The target is a DUF2007 domain-containing protein from a Bacillota bacterium.

Target sequence: MRDNRKDELVTLIEVDTLVRADLIRSILQGSGIPSYIPDEGFGSAYGGVFGLKIKVRREDLAKAREVLEGKS

Starting nanobody, numbered sequentially along the chain: QVQLQESGGGLVQAGGSLRLSCAASGGTSSYNILGWFRQAPGKEREFVAASQKKLGKTYYADSVRGRFTISRDNAKNTVYLEMNSLKPEDTAVYYCAAVGIRVSESTPDTVEMFWGQGTQVTVSS

This is the structural model for those sequences.
Amino acid sequence: MRDNRKDELVTLIEVDTLVRADLIRSILQGSGIPSYIPDEGFGSAYGGVFGLKIKVRREDLAKAREVLEGKS
Amino acid sequence: QVQLQESGGGLVQAGGSLRLSCAASGGTSSYNILGWFRQAPGKEREFVAASQKKLGKTYYADSVRGRFTISRDNAKNTVYLEMNSLKPEDTAVYYCAAVGIRVSESTPDTVEMFWGQGTQVTVSS
């Protein structure tokens, strides 16, 4: 069985407001790490009610965590 | 508990400049990010700029990139937002925030934010 987990999107962090999501995505963007929020249009309509999952590629997960905590 | 005091807001003509200051005191050693957010009447609060102490990096919303500069004076525990080429769309209450982000495999992730009281910036056309 071939494992395609390299390209898999994994949840980095879940936040409950757009302002928190904007901050985190700006930090990731400034560090060259692409990020994704599934159902972004739907989540924006209901903002913060069900949380916003910020996802990154699996290969970027460790680096993204270090960047957010200021460890790299 | 961290306390944040903003200053420097005011009325300025379009194309003008302002410099905001935010003095942080109290438990700031546990928060590694100081940033600026803004809220225009009838709109959601939005990210403007952030300064990350340990990495020495700065981050900007696309709408202000190239016009605004965030900087800090670690000896005074103070961050600044230098705003140039101001537009009427920049009119808002500007809030300083101290942010603690924890992303750990062994504990729940958190994004803790502490807000200042805000300072009004009004850009006239």

All structures and binding effects described here were computed, and none should be taken as an experimental result.

## Mutant 1: position 111

The first mutation was V to E at position 111 in CDR3, where the valine lay against target R20 and hydrogen-bonded to it through the backbone. The mutant was predicted to bind worse, so the starting design remained the template. The glutamate kept contact with R20 and formed a salt bridge, but the backbone hydrogen bond disappeared. An exposed ion pair may have been poor compensation for that bond and the valine's nonpolar fit.

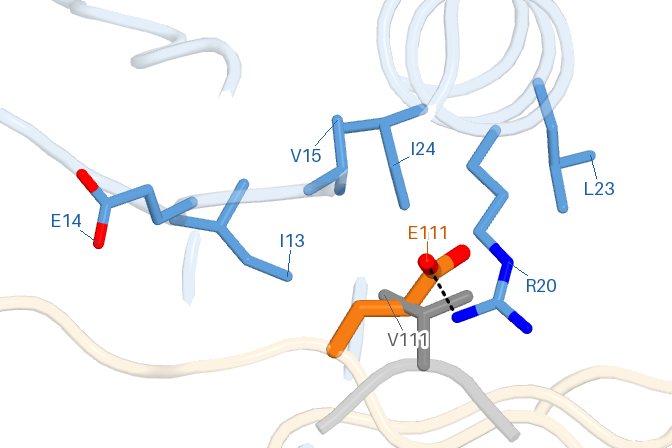
V to E at position 111 near target I13, R20 and I24, with the old side chain gray, the new one orange and target residues blue. Here and below, any dashes link polar atoms that lie close in one sampled model; a bond that most other predictions lack is treated as absent in the text.

## Mutant 2: positions 54, 59 and 113

This mutant combined K to S at position 54, Y to F at position 59 and M to Q at position 113. In CDR2, K54 grazed target G70 and Y59 covered S26, I27 and G30, while M113 in CDR3 leaned on target R20. Computed binding went down sharply, and the mutations were dropped. The complex could not be modelled reliably. Losing the tyrosine hydroxyl or the methionine's nonpolar surface could have mattered, but the effects cannot be separated.

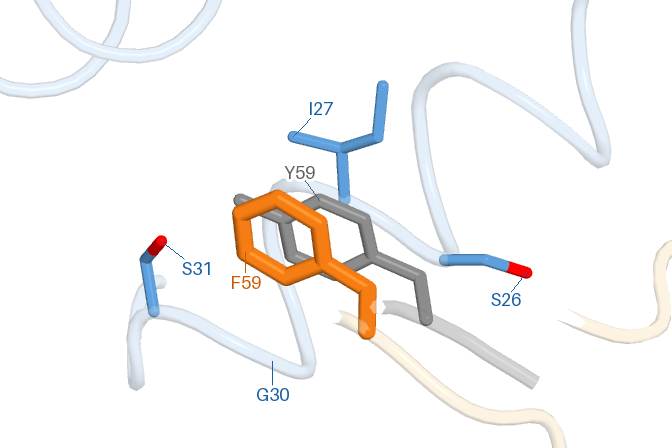
Y to F at position 59, with target S26, I27, G30 and S31.

## Mutant 3: positions 59, 110 and 111

Next came Y to K at position 59, T to S at position 110 and V to I at position 111. The tyrosine sat on the target helix around I27, the threonine brushed target I13, and the valine held R20. This was expected to be a much weaker binder, and the template stayed. No dependable binding mode emerged. Replacing a ring with a flexible, charged chain was the most drastic change, though either conservative mutation might have contributed.

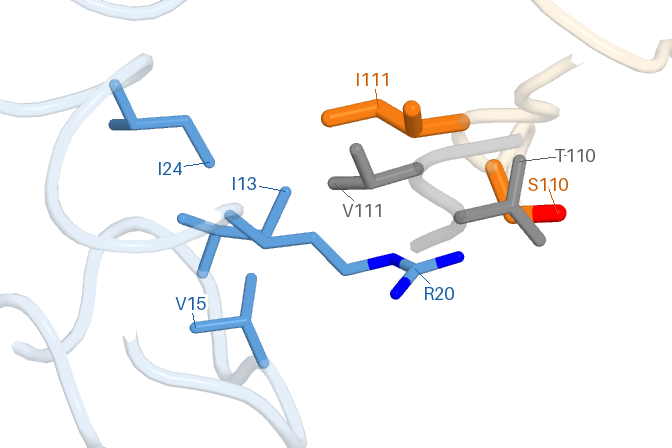
V to I at position 111 and T to S at position 110, overlaid on the template's pose near target I13, V15, R20 and I24.

## Mutant 4: position 101

In CDR3, I to R at position 101 replaced a side chain that rested against target L68. The mutation was predicted to destabilize the complex severely and was discarded. The nanobody no longer had a well-defined placement. With target I13, I24 and I27 also nearby, this site is largely hydrophobic, and burying a long, charged side chain there was probably costly.

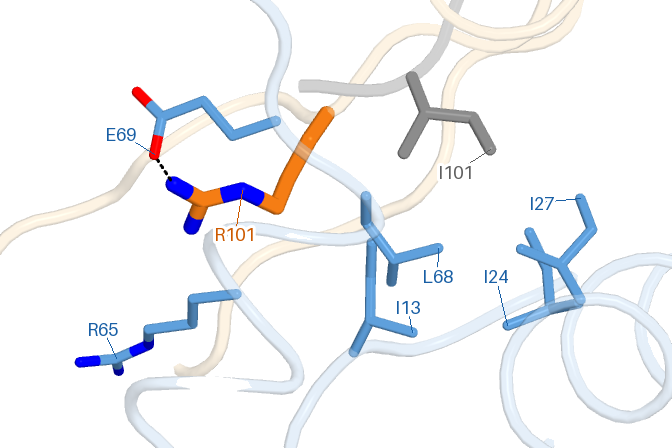
I to R at position 101 among target I13, I24, I27, R65, L68 and E69.

## Mutant 5: position 99

The mutation V to I at position 99 enlarged a CDR3 residue in contact with target L23. Computed binding was essentially unchanged, and the template kept its valine. Isoleucine met the same leucine, which suggests there was room for an extra methylene but little to gain from it.

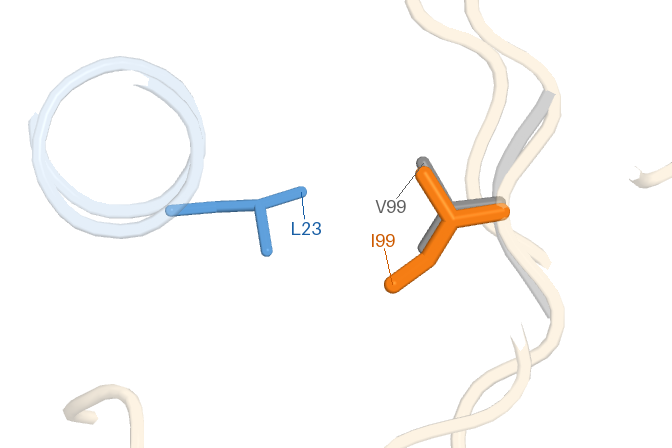
V to I at position 99 beside target L23.

## Mutant 6: position 105

With E to P at position 105, CDR3 gave up a glutamate that lay along target R65 and made a salt bridge with it. The mutant was predicted to bind better and became the template. Proline only skimmed R65, so the direct contacts do not explain the gain. Its ring restricts the backbone and may have steadied the loop in a suitable shape, while the exposed salt bridge was perhaps worth little.

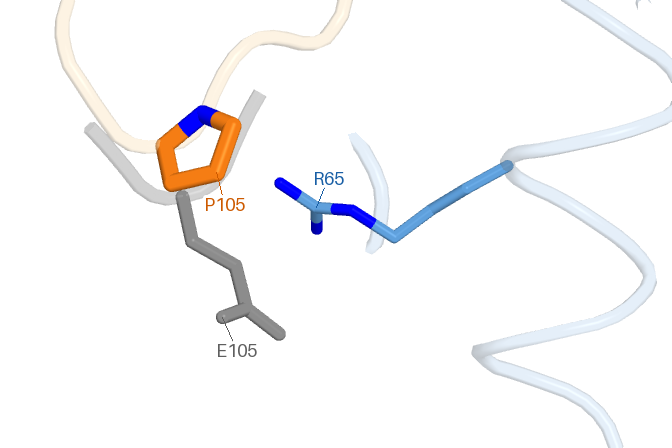
E to P at position 105 beside target R65.

## Mutant 7: position 102

On the P105 template, R to T at position 102 shortened a CDR3 side chain that had only marginal contact with target E69. Predicted binding was about the same, so the mutation was set aside. Threonine grazed E69 too. Despite their opposite charges, the arginine and glutamate apparently had not formed a useful pair.

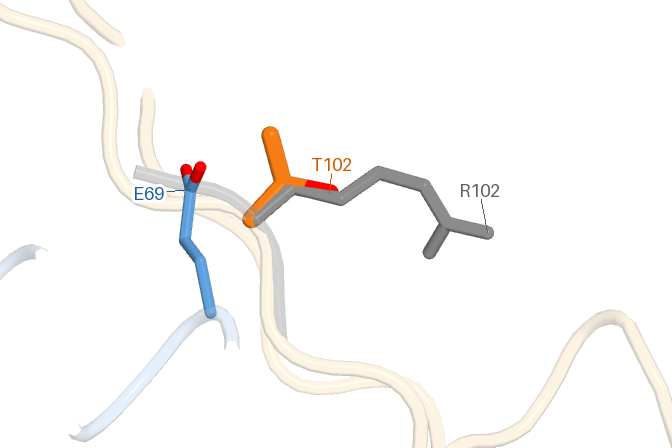
R to T at position 102 near target E69.

## Mutant 8: position 113

The mutation M to Y at position 113 put an aromatic ring where methionine had leaned on target R20. Computed binding fell steeply, and methionine was retained. No trustworthy structure of the complex resulted. A flexible methionine can adapt to the space by target V19, R20 and L23, whereas tyrosine may be too broad and rigid. The earlier glutamine, though not tested alone, would have changed polarity more than size.

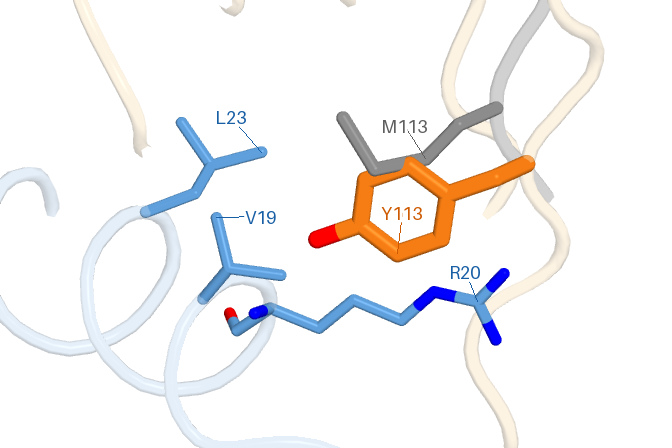
M to Y at position 113, with target V19, R20 and L23.

## Mutant 9: position 59

Here the only mutation was Y to R at position 59, whose ring covered target I27 and G30 in the current template. The mutant was predicted to bind far worse and was not kept. Its position on the target was uncertain. Glycine leaves a flat patch on a helix that suits an aromatic ring, and a mobile, charged arginine probably could not cover it as well.

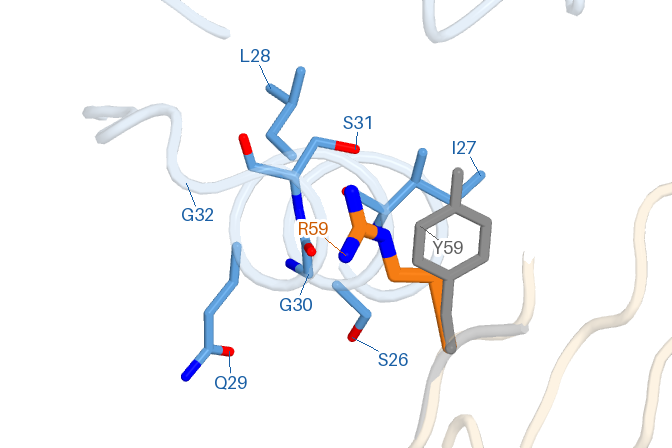
Y to R at position 59, overlaid on the template's pose along target S26 to G32.

## Mutant 10: position 59

Y to V at position 59 placed a small hydrophobic residue where the tyrosine had met target I27 and G30. This was expected to be a far weaker binder, and the template again kept its tyrosine. The prediction gave no reliable arrangement of the chains. Taken with the arginine result, this suggests that neither length nor hydrophobicity alone replaces tyrosine's shape.

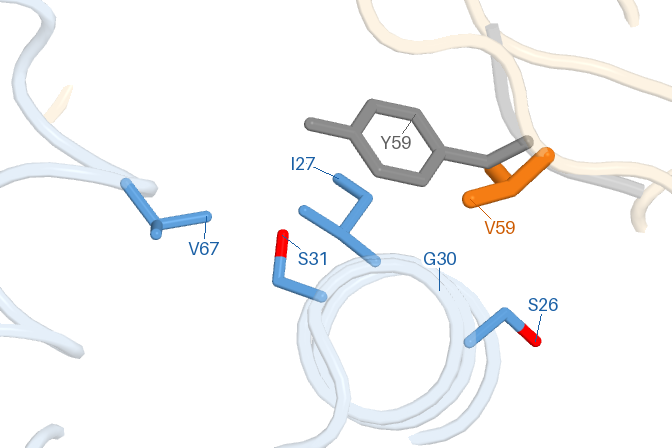
Y to V at position 59, with target S26, I27, G30, S31 and V67.

## Mutant 11: position 52

In CDR2, Q to L at position 52 removed an amide that hydrogen-bonded to the backbone of target V67. Computed binding went down, and glutamine stayed.

Leucine touched target I27 instead. Elsewhere, binder L55 moved from target S72 to V67, Y59 gained a hydrogen bond to S31, and I101 reached I13, while framework F47 lost D22 and V103 lost R65. The new contacts apparently did not make up for a hydrogen bond that may help position the nanobody.

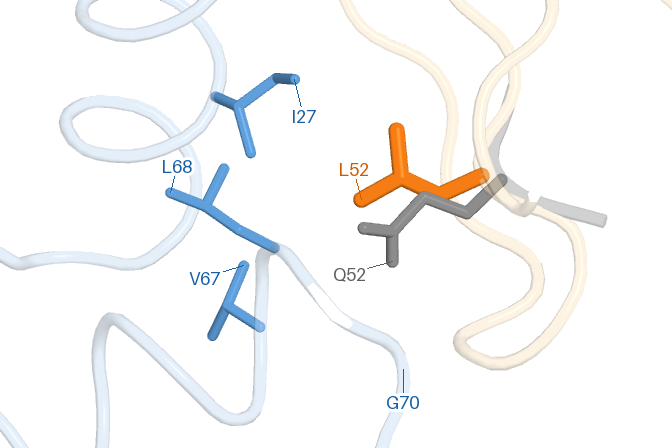
Q to L at position 52, with target I27, V67, L68 and G70.

## Mutant 12: positions 32, 102 and 106

This mutant carried N to D at position 32, R to T at position 102 and S to G at position 106. N32 in CDR1 hydrogen-bonded to the backbone of target E69, R102 grazed that residue, and S106 had no lasting target contact. Together the mutations were predicted to stabilize the complex, and all three entered the template.

D32 lay against target G70 with a backbone-to-backbone hydrogen bond, T102 brushed I13, E69 and K71, and G106 stayed clear. Binder K54 gained hydrogen bonds to the backbone of target E66 and E69, L55 shifted from G70 and S72 to V67, and V103 lost L68. The fit around the end of the target's C-terminal helix may have improved. T102 alone had been neutral, but the credit cannot be assigned to any one mutation.

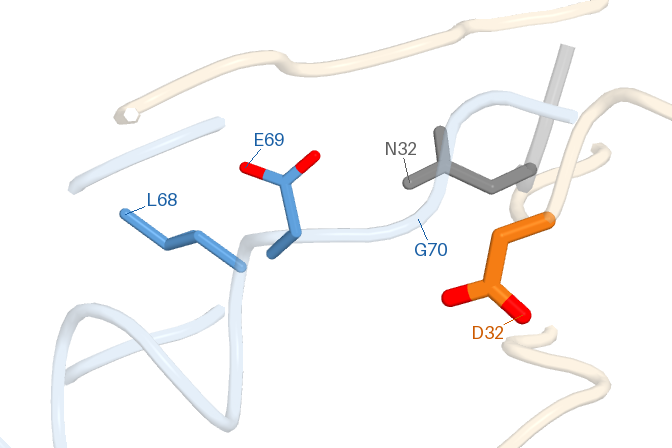
N to D at position 32, with target L68, E69 and G70.

## Mutant 13: position 52

Q to L at position 52 was repeated on the new template, where glutamine still bonded to the backbone of target V67. This time the mutant was predicted to bind much worse, and it was discarded. No convincing complex was obtained. Both results point to a need for a hydrogen-bonding side chain, although the contacts do not explain why the penalty grew.

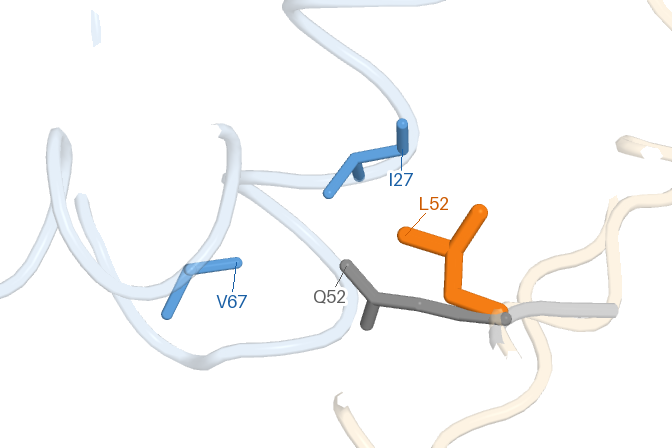
Q to L at position 52, overlaid on the template's pose near target I27 and V67.

## Mutant 14: position 57

The mutation K to R at position 57 preserved the charge of a CDR2 residue that just reached target S31. The mutant was expected to be a stronger binder and became the template.

Arginine made only glancing contact with target S31 and V67. Binder K54 and L55 settled against target G70 and V103 regained L68, while D32 no longer lay against G70 and K54 lost its hydrogen bonds to E66 and E69. The benefit may have come from this repacking, since the arginine's own contacts explain little.

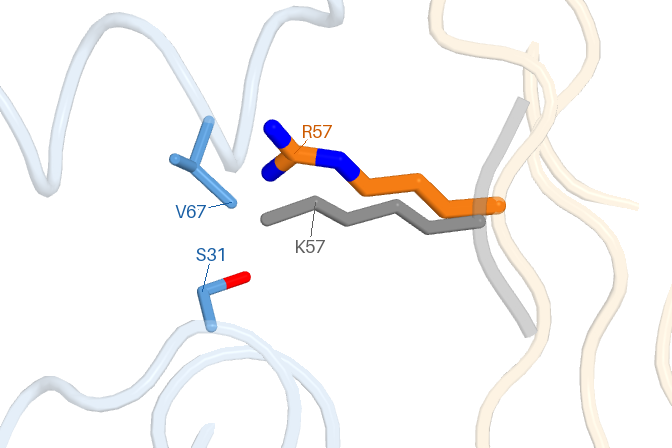
K to R at position 57 near target S31 and V67.

## Mutant 15: positions 56, 100 and 112

G to D at position 56 in CDR2 was combined with G to A at position 100 and E to D at position 112 in CDR3. None of the original residues touched the target consistently. Computed binding hardly moved, and the template stood. The replacements also stayed clear of the target. Binder Y59 picked up target S26 while F47 lost a backbone hydrogen bond to D22, changes that may have offset each other.

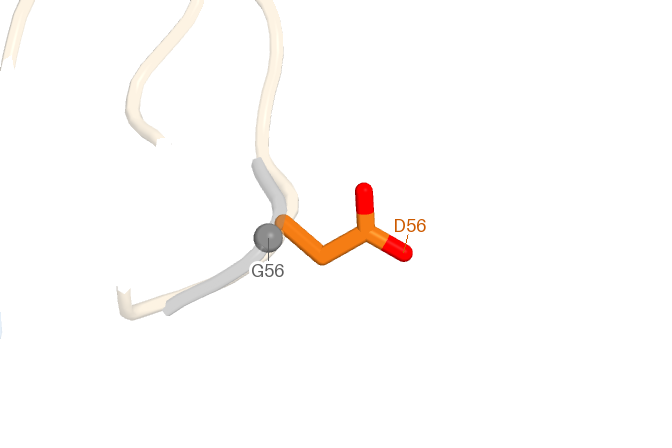
G to D at position 56, with no target residue close enough to draw.

## Mutant 16: position 112

E to D at position 112 was then tried alone, shortening a side chain with no persistent target contact. It was predicted neither to stabilize nor to destabilize the complex and was not adopted. Aspartate also made no lasting contact, so the length of this acid probably mattered little.

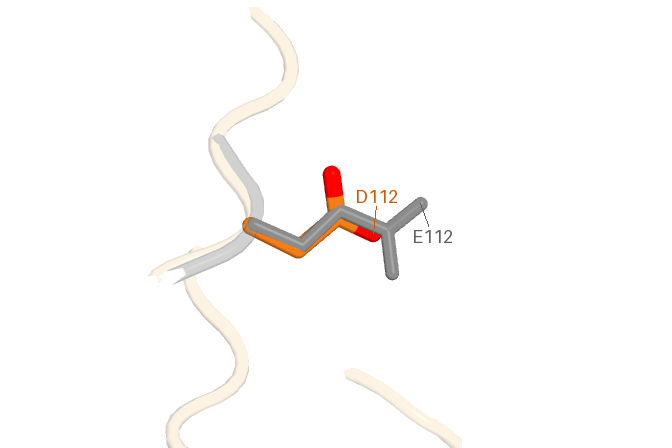
E to D at position 112, with no target residue within drawing range.

## Mutant 17: position 30

In CDR1, S to R at position 30 replaced a residue that did not engage the target. The mutant was expected to bind about as well as the template, which was kept. Even the long arginine found no steady partner and presumably remained in solvent.

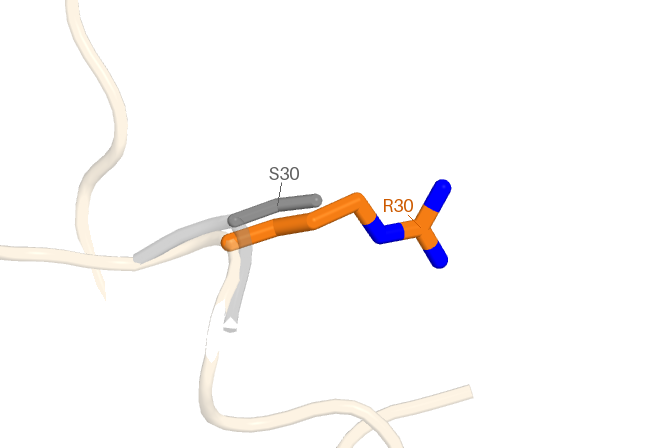
S to R at position 30, with no target residue near enough to show.

## Mutant 18: position 59

Y to R at position 59 was revisited on the R57 template, where the ring still covered target I27 and G30. Computed binding dropped sharply, and tyrosine stayed. Again the complex could not be placed reliably, suggesting that the gains elsewhere had not relieved the dependence on this residue.

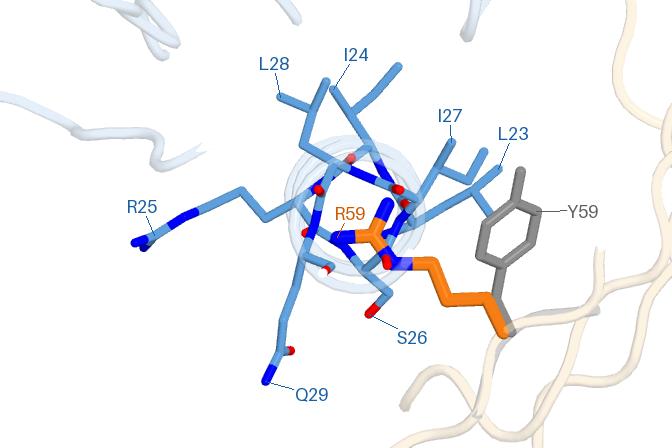
Y to R at position 59, overlaid on the template's pose along target L23 to Q29.

## The resulting design

Mutant 14 was the best overall, with a confidently modelled interface and far better predicted binding than the starting nanobody. It carried N to D at position 32, K to R at position 57, R to T at position 102, E to P at position 105 and S to G at position 106.

Final sequence: QVQLQESGGGLVQAGGSLRLSCAASGGTSSYDILGWFRQAPGKEREFVAASQKKLGRTYYADSVRGRFTISRDNAKNTVYLEMNSLKPEDTAVYYCAAVGITVSPGTPDTVEMFWGQGTQVTVSS

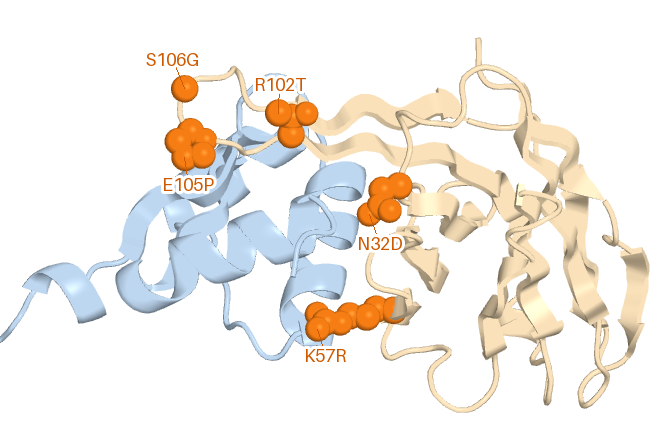
The final complex, with the target pale blue, the nanobody pale orange and side chains that differ from the start as orange spheres.

## What this target wants

The predictions favor a largely nonpolar surface against the target helix from V19 to G30. Framework F37, F47 and W115 supplied part of it, though they were never varied. The binder did best with tyrosine at 59 over target I27 and G30, valine or isoleucine at 99 against L23, and valine at 111 and flexible methionine at 113 against R20.

At the target's C-terminal helix and tail, the predictions favor hydrophobic I101 against L68 and a hydrogen-bonding Q52 at the backbone of V67. Binder L55, V103 and S104 added contacts there, the last two hydrogen-bonding to target E69. Proline at 105, arginine at 57 and the combination of D32, T102 and G106 were also preferred, perhaps for their effects on loop shape and neighboring contacts.

The predictions argue against arginine or valine at 59, arginine at 101, leucine at 52 and a bulky ring at 113. They also give no support to placing acids beside the target's arginines simply to make salt bridges, since glutamate was the poorer choice at both 105 and 111. The changes tried away from the interface, at binder positions 30, 56, 100 and 112, offered no computed gain.